Engineer: The target is a bacterial DUF1883 domain-containing protein, with this sequence: MNFLHYELRLKKGDVVEVKIDKQANVQLLDEISFTNYKKGKKYSSIGGLSKDLLVKLTSPYKGLWHLVVDLGGHAGTVKASVQVNKG

The starting binder is a nanobody, numbered sequentially along its chain: QVQLVESGGGSVQAGGSLRLSCAASGKTSSIYFMGWFRQAPGKEREGVAALSANGSWTYYADSVKGRFTVSLDNAKNTVYLQMNSLKPEDTALYYCAASDGWISRRLTVENYDYWGQGTQVTVSA

Predicted starting complex, target first:
């Protein structure tokens, strides 16, 4: 499964701003959820399928977070830019 | 929590069409994905089609692309499977399923938590 992946060291309240060029799945995943995402297993996330081209996701606690951007398993490419605003 | 009831199965000659319905009730606001699976005699249950709960993303097994269409009626909490150009190999018990979590493999049986009882589809030559 093709996806864009960004590793982000975040703390509680940090806001991840993601600008995408088309509608996409945009999710912030902790380590366990990212492992399950890659394995094709059920997982929990912050964010989801977005109709908006600017997505803001807030980290609920500190740690290593994985931002993933994909087209829901559909073919094609998506471009994304990522900015973290420290809370 | 979530109850799923399929209907619309039946017998049809090859080349025919059927439309299956899956009515969802209970705590449906917790559902992220719904899908259709099938099991032919002697075979494992396999994914046929799925969609996100808002209807924006649809997924199909290669064997049914171009012939089957999955859709959602949010007002009725009902998912449909329109099956056109049916073939004898489509004969199976068809199940509706729902997942209350995010999944990246949408046609994988193990990712779905709630299941209907199934509706039989029989396609004769």
């Amino acid at each position: 499964m093709n996806f864009l992946h960004y590793e982000l060291r975040l703390k509680k309240g940090d806001v991840v701003e993601v600008k995408i060029d088309k509608q996409a799945n945009v999710q912030l995943l902790d380590e366990i959820s990212f492992t399950n995402y890659k394995k094709g297993k059920k997982y929990s996330s912050i964010g989801g399928l977005s109709k908006d081209l600017l997505v803001k996701l807030t980290s609920p606690y500190k740690g290593l977070w994985h931002l993933v951007v994909d087209l829901g398993g559909h073919a094609g490419t998506v471009k994304a830019s990522v900015q973290v605003n420290k809370g | 929590q979530v109850q799923l009831v399929e209907s619309g199965g039946g017998s049809v000659q090859a080349g025919g069409s059927l439309r299956l319905s899956c009515a969802a009730s209970g705590k449906t606001s917790s559902i992220y994905f719904m899908g259709w699976f099938r099991q032919a005699p002697g075979k494992e249950r396999e994914g046929v089609a799925a969609l996100s709960a808002n209807g924006s993303w649809t997924y199909y097994a290669d064997s049914v692309k171009g012939r089957f269409t999955v859709s959602l009626d949010n007002a009725k909490n009902t998912v449909y499977l329109q099956m056109n150009s049916l073939k004898p190999e489509d004969t199976a018990l068809y199940y509706c399923a729902a997942s209350d979590g995010w999944i990246s493999r949408r046609l994988t049986v193990e990712n779905y938590d709630y299941w209907g009882q199934g509706t039989q589809v029989t396609v004769s030559a």

Analyst: Every structure and outcome here comes from computation, so stronger and weaker refer to predictions, not measured affinities.

Engineer: What does Trp57→Lys + Gly101→Met do to the binder? Trp57, in CDR2, lies against target Ala24, Leu49, Leu71, Gly72 and His74, while Gly101, in CDR3, grazes target Lys42 and Tyr43.

Analyst: The modelled interaction gets much weaker, with no reliable placement of the binder, so the starting design stays the parent. Lysine probably covers that largely nonpolar patch poorly, and methionine may crowd CDR3, but their effects can't be separated.

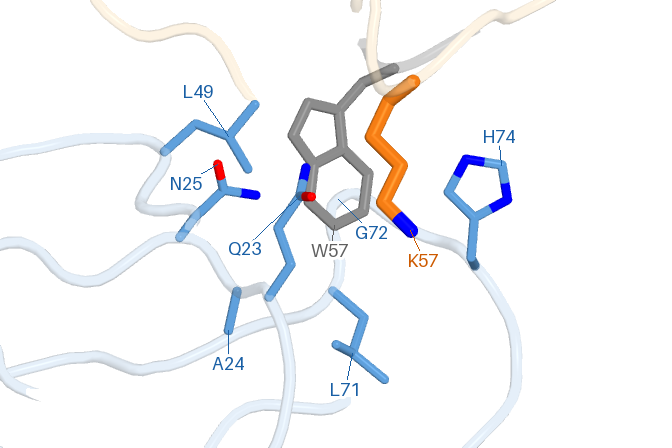
Trp57→Lys near target Ala24, Leu49, Leu71 and His74, with the old side chain gray, the new one orange and target residues blue. Throughout, dashed lines are the polar contacts of just the one model drawn; the discussion ignores those that don't recur across predictions.

Engineer: How about Asn54→Asp + Arg106→Tyr? Asn54 brushes target Leu49 and Lys51. Arg106 rests on target Gly72 and hydrogen-bonds to its backbone.

Analyst: It is a predicted gain and becomes the parent. Tyr106 stays against Gly72 without the hydrogen bond, and Asp54 makes no steady contact. Binder Tyr59 and Trp102 also lose hydrogen bonds, though Trp102 now leans on target Ser45. A flat ring may suit the exposed backbone of a glycine, but either edit could be responsible.

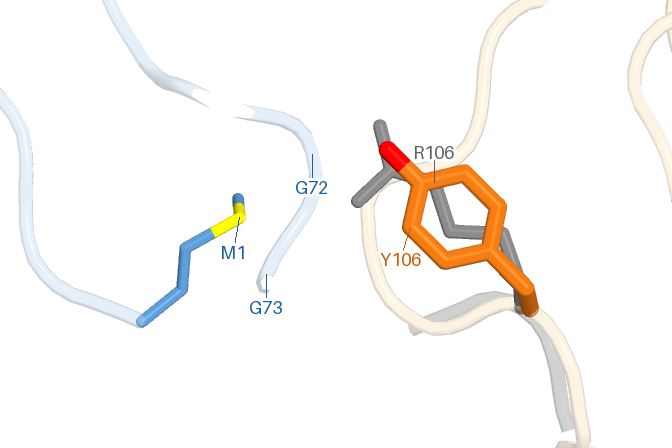
Arg106→Tyr near target Met1, Gly72 and Gly73.

Engineer: And Trp102→Tyr + Arg105→Lys? Trp102 touches target Gln27, Tyr43, Ser45 and Gly48, and its backbone hydrogen-bonds with that of Tyr43. Arg105 sits against target Gly40.

Analyst: This pair is predicted to weaken binding and is dropped. Tyr102 keeps the backbone pairing and bonds to the backbone of target Gly47, but leaves Gln27 and Gly48. Lys105 still meets Gly40, while binder Trp57 loses target Ala24. With contacts both gained and lost, the cause is unclear.

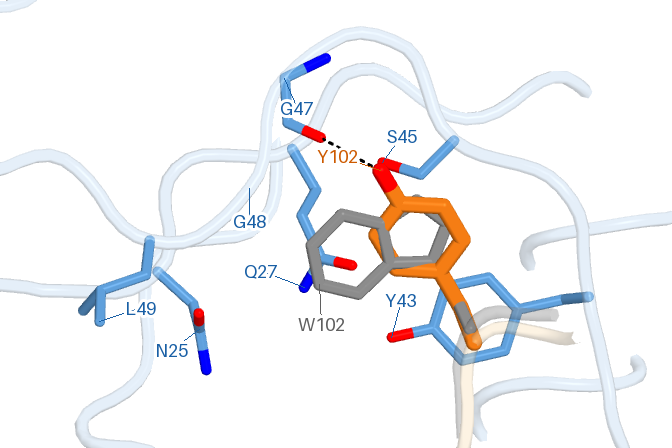
Trp102→Tyr among target Gln27, Tyr43, Ser45, Gly47 and Gly48.

Engineer: What happens with Arg105→Asp + Tyr106→Ala? The old residues lie on target Gly40 and Gly72, respectively.

Analyst: The modelled interaction gets weaker, so the parent stands. Asp105 keeps touching Gly40, but Ala106 has no steady partner, and binder Ile103 comes away from target Lys42. Hydrogen bonds gained elsewhere apparently don't compensate. The missing ring may be the cost, though the charge reversal could contribute.

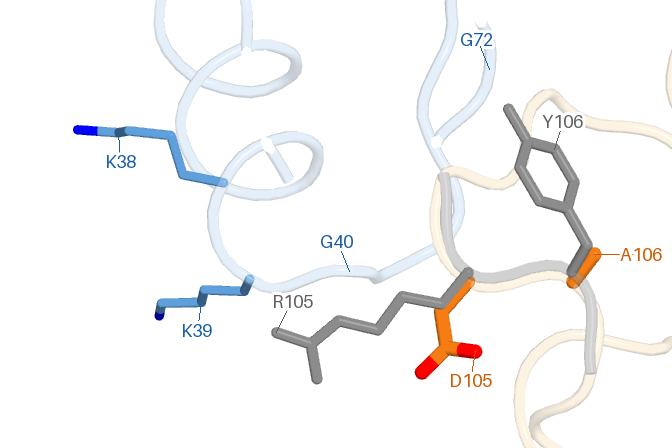
Arg105→Asp + Tyr106→Ala near target Lys38, Lys39, Gly40 and Gly72.

Engineer: Suppose it is Thr58→Ser + Tyr106→Ala. Thr58 hydrogen-bonds through its backbone to target His74, and Tyr106 covers target Gly72.

Analyst: That is a predicted loss, and neither edit is kept. Ser58 preserves the backbone bond, while Ala106 again loses Gly72. Both variants with this alanine fall behind, which suggests that the ring provides useful coverage.

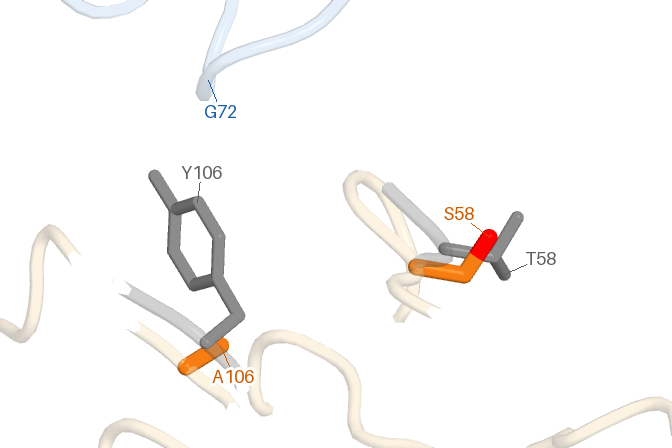
Thr58→Ser + Tyr106→Ala, shown with target Gly72.

Engineer: What of Tyr59→Ser + Arg105→Leu + Asn111→Trp? Tyr59 lies against target Gly72 and His74. Arg105 touches target Gly40, whose backbone takes a hydrogen bond from Asn111.

Analyst: The combination is predicted to be severely damaging and is discarded. No dependable pose emerges, so there are no new contacts to interpret. Removing a ring from CDR2 while replacing a small polar residue with a bulky one in CDR3 may disturb both loops' hold.

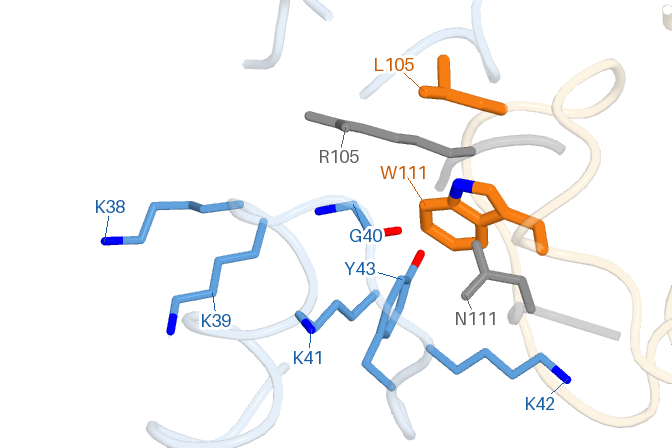
Asn111→Trp + Arg105→Leu beside the target stretch from Lys38 to Tyr43.

Engineer: How does Trp102→Tyr + Ile103→Leu fare? Trp102 spans target Gln27, Tyr43, Ser45 and Gly48, and Ile103 rests on target Lys42.

Analyst: It is predicted to strengthen binding and becomes the parent. Tyr102 lies along target Tyr43, Ser44 and Ser45, with hydrogen bonds to the Tyr43 and Gly47 backbones. Leu103 stays on Lys42, and binder Asn111 gains contact with target Lys41 and a bond to the Lys42 backbone. Since Tyr102 also appears in a weaker variant, its value probably depends on its neighbors. Leucine may fit the lysine's hydrocarbon stem better.

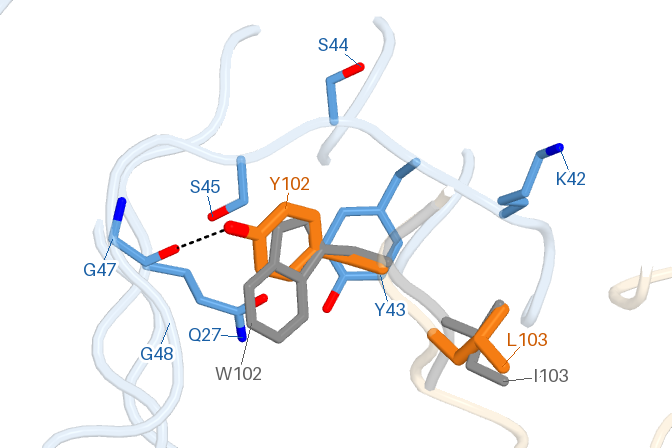
Trp102→Tyr + Ile103→Leu near target Lys42, Tyr43, Ser44, Ser45 and Gly47.

Engineer: What about Ser29→Phe + Ser30→Ile in CDR1? Neither serine has a steady target contact.

Analyst: The modelled interaction is essentially unchanged, and the parent is retained. The larger side chains find no lasting partner either, so the added hydrophobic surface seems to go unused.

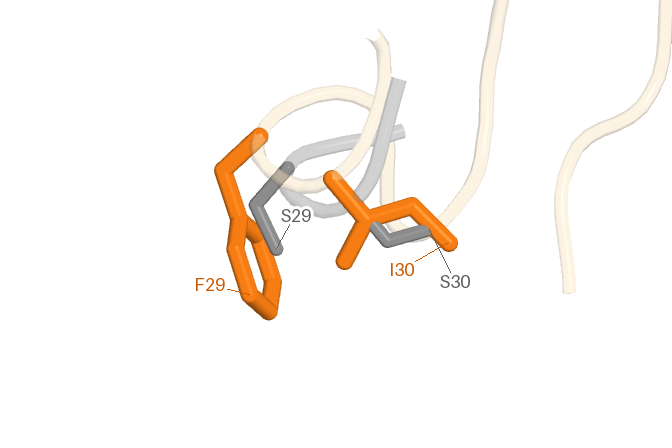
Ser29→Phe + Ser30→Ile, with no target residue close enough to be drawn.

Engineer: And Gly101→Trp + Asn111→Gln? Gly101 skims target Lys42 and Tyr43. Asn111 touches target Lys41 and hydrogen-bonds to the Gly40 and Lys42 backbones.

Analyst: A large predicted loss rules this variant out, and the binder's position becomes uncertain. Tryptophan may not fit where glycine sits. Glutamine keeps the amide but extends it by a carbon, which could misalign the hydrogen bonds. Either might be enough.

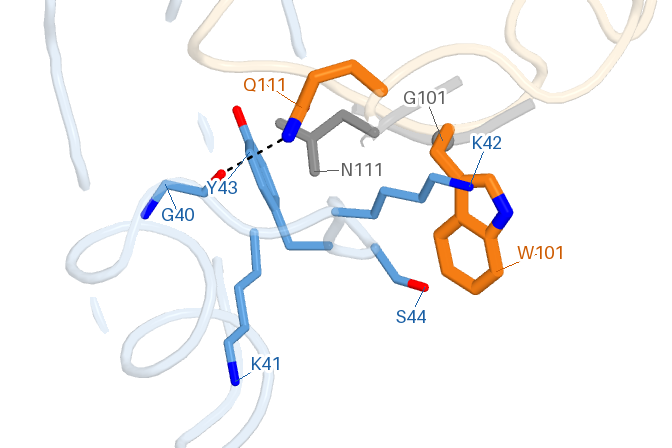
Asn111→Gln + Gly101→Trp beside the target stretch from Gly40 to Ser44.

Engineer: What comes of Tyr59→Ser + Leu103→Met? In this parent, Tyr59 touches target His74 and Leu103 touches target Lys42.

Analyst: Predicted binding weakens sharply, so the parent stays. As with the earlier variant containing Ser59, no trustworthy pose is found. That casts suspicion on losing the tyrosine ring, though flexible methionine may also be a poor substitute for leucine.

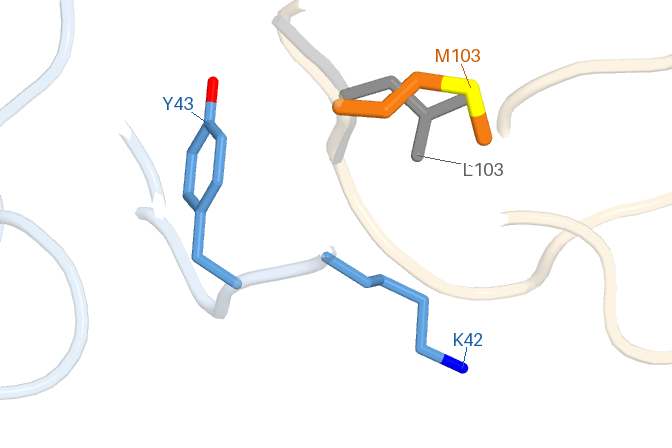
Leu103→Met near target Lys42 and Tyr43.

Engineer: Consider Tyr32→Lys + Ser56→Gly + Arg105→Lys. Tyr32 has no steady contact, Ser56 grazes target Gln23, Leu49 and Lys51, and Arg105 lies on target Gly40.

Analyst: These edits are predicted to be advantageous, and all pass into the new parent. Lys32 has no steady partner, Gly56 brushes Gln23 and Leu49, and Lys105 keeps Gly40. The gains appear elsewhere in CDR2: Asp54 meets target Leu49, Trp57 hydrogen-bonds to target Asn25, and Tyr59 settles on target Gly72. Binder Tyr102 loses its Gly47 bond, and Asn111 its Lys41 contact. Glycine may let CDR2 seat more closely, but no edit is isolated.

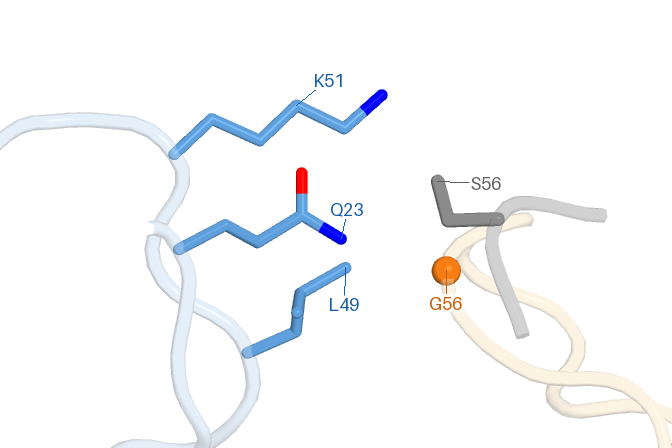
Ser56→Gly near target Gln23, Leu49 and Lys51.

Engineer: What does Asn111→Thr + Asp113→Tyr do? Asn111 bonds to the backbone of target Gly40 and Lys42, and Asp113 forms a salt bridge with Lys42.

Analyst: The modelled interaction gets far weaker, and the variant is set aside. Thr111 only just reaches Gly40, and Tyr113 makes no steady contact. The likely cause is the combined loss of the hydrogen bonds and a negative charge facing the lysine.

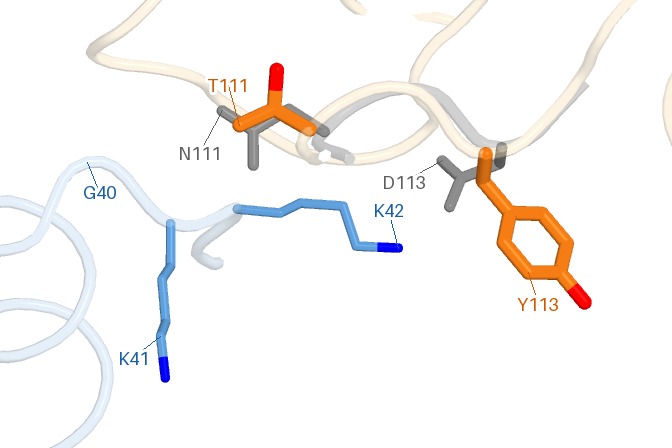
Asn111→Thr + Asp113→Tyr near target Gly40, Lys41 and Lys42.

Engineer: How about Gly101→Ala + Leu103→Phe? Gly101 lightly touches target Lys42 and Tyr43, and Leu103 sits against Lys42.

Analyst: It is predicted to weaken binding greatly, leaving the parent in place. Both new side chains contact Lys42, but binder Asp100 loses its salt bridge to that lysine. CDR2 also loses its contact with target Leu49 through Asp54 and its bond to target Asn25. Extra bulk may crowd Lys42 out of position, so more contact need not mean a better fit.

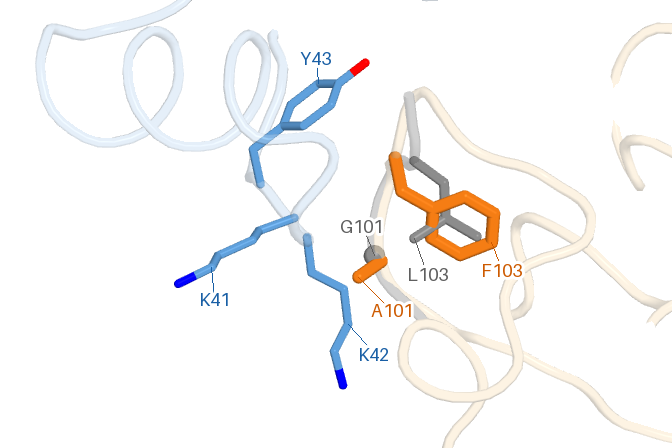
Leu103→Phe + Gly101→Ala near target Lys41, Lys42 and Tyr43.

Engineer: And Thr28→Ile + Ser30→Ile + Thr58→Asn? Only Thr58 has a steady contact, its backbone bond to target His74.

Analyst: The edits are predicted to be tolerated, with no real change, and aren't adopted. Neither isoleucine engages the target. Asn58 keeps the bond, as serine did, presumably because a backbone interaction depends little on the side chain.

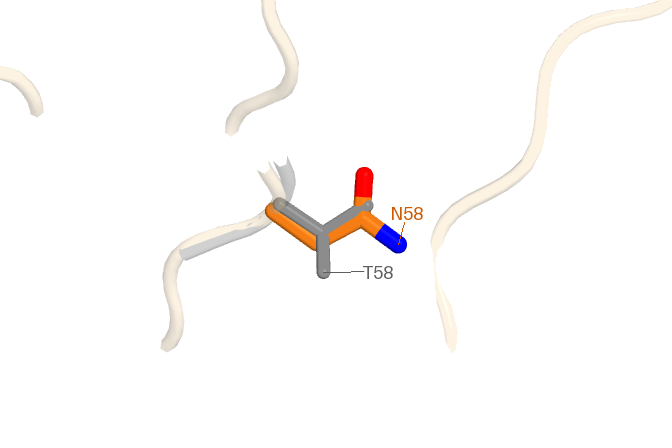
Thr58→Asn, with no target residue close enough to be drawn.

Engineer: What about Ser30→Ile + Phe33→Tyr? Neither old residue makes lasting contact with the target.

Analyst: Predicted binding stays about level, and the parent carries on. The new residues make no steady contact either, consistent with CDR1 lying outside the interface.

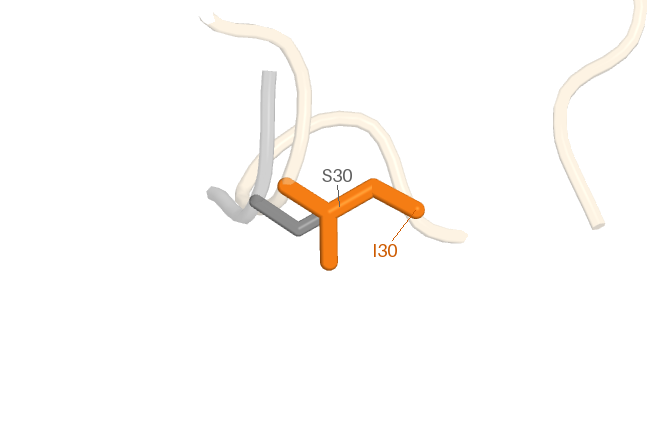
Ser30→Ile, with no target residue close enough to be drawn.

Engineer: How does Tyr59→Ile + Tyr102→Trp + Asp113→Asn turn out? Tyr59 covers target Gly72 and His74 and bonds to the Gly72 backbone. Tyr102 lies along target Tyr43 to Ser45, and Asp113 pairs with target Lys42.

Analyst: The result is a predicted loss, so none is kept. Ile59 hardly reaches its former partners, and Asn113 offers a neutral hydrogen bond in place of the salt bridge. Trp102 keeps the backbone pairing and adds target Gly48, so the other edits look the likelier causes.

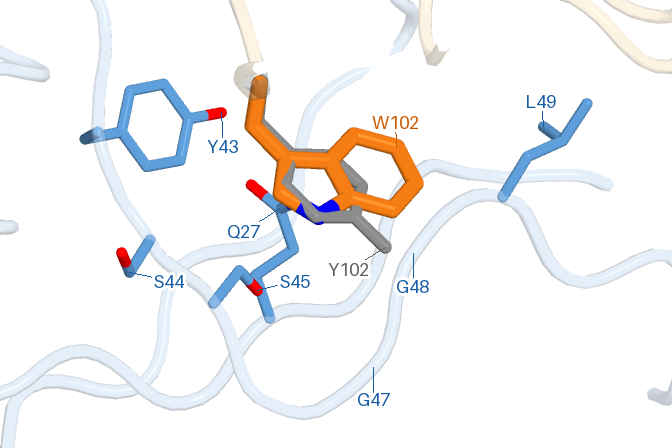
Tyr102→Trp among target Gln27, Tyr43, Ser44, Ser45 and Gly48.

Engineer: What happens with Asp54→Tyr + Leu103→Val? Asp54 rests on target Leu49 and Leu103 on target Lys42.

Analyst: The pair is predicted to be highly damaging and is rejected. Tyr54 only skims Leu49, Val103 only skims Lys42 and Tyr43, and binder Trp57 loses target Asn25. Valine is probably too short to cover the lysine, and tyrosine may unsettle CDR2.

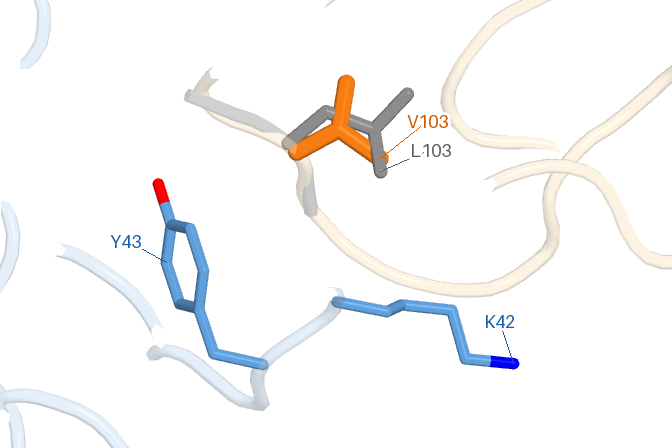
Leu103→Val near target Lys42 and Tyr43.

Engineer: And Gly56→Gln + Tyr59→Thr? Gly56 brushes target Gln23 and Leu49. Tyr59 lies on target Gly72 and His74, with a hydrogen bond to the Gly72 backbone.

Analyst: The modelled interaction gets weaker, and the parent holds. Gln56 reaches target Lys51, but Thr59 has no steady contact and binder Asp54 leaves Leu49. The new contact seems too little to repay the lost ring, in keeping with the other variants that replace Tyr59.

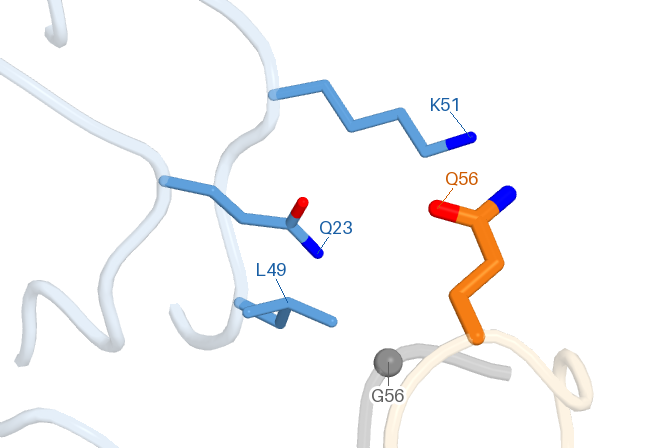
Gly56→Gln near target Gln23, Leu49 and Lys51.

Engineer: Which design comes out best overall?

Analyst: The one carrying Tyr32→Lys + Asn54→Asp + Ser56→Gly + Trp102→Tyr + Ile103→Leu + Arg105→Lys + Arg106→Tyr. It is a large predicted gain over the start, with a confidently modelled interface. Its sequence is: QVQLVESGGGSVQAGGSLRLSCAASGKTSSIKFMGWFRQAPGKEREGVAALSADGGWTYYADSVKGRFTVSLDNAKNTVYLQMNSLKPEDTALYYCAASDGYLSKYLTVENYDYWGQGTQVTVSA

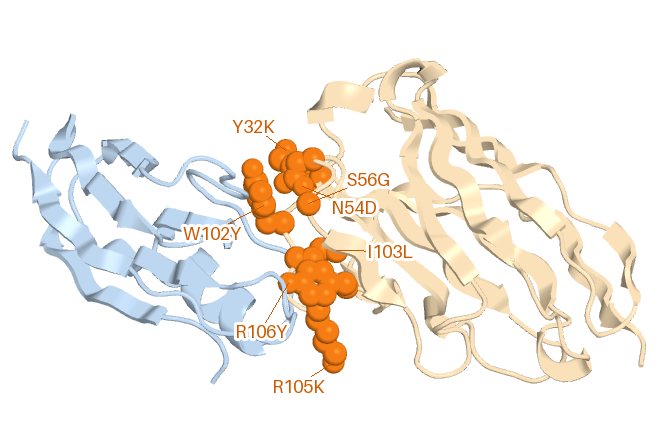
The whole final complex, with the target pale blue, the binder pale orange and the side chains that differ from the start as orange spheres.

Engineer: So what does this target want from a binder?

Analyst: The predictions favor coverage of two areas, though edits always come in groups, so single-position preferences are inferences. Around target Leu49 and Leu71 to His74, they favor aromatic rings: binder Trp57 across the broad patch, Tyr59 on Gly72 and His74, and Tyr106 on Gly72. Binder position 58 works through its backbone and appears flexible in side chain.

Along target Tyr37 to Ser45, they favor a close fit around Lys42. Binder Asp100 and Asp113 meet its charge, Leu103 lies against it, and the short amide of Asn111 bonds to the target backbone. Binder Ser104 bonds to target Tyr37, an aromatic residue at 102 pairs backbones with target Tyr43, and Gly101 probably leaves needed room.

The predictions argue against trading those rings for small or charged residues, adding bulk at binder position 101, making 103 shorter or bulkier than leucine, replacing Asn111, or removing the negative charge at 113. Hydrophobic additions to CDR1 bring no predicted benefit.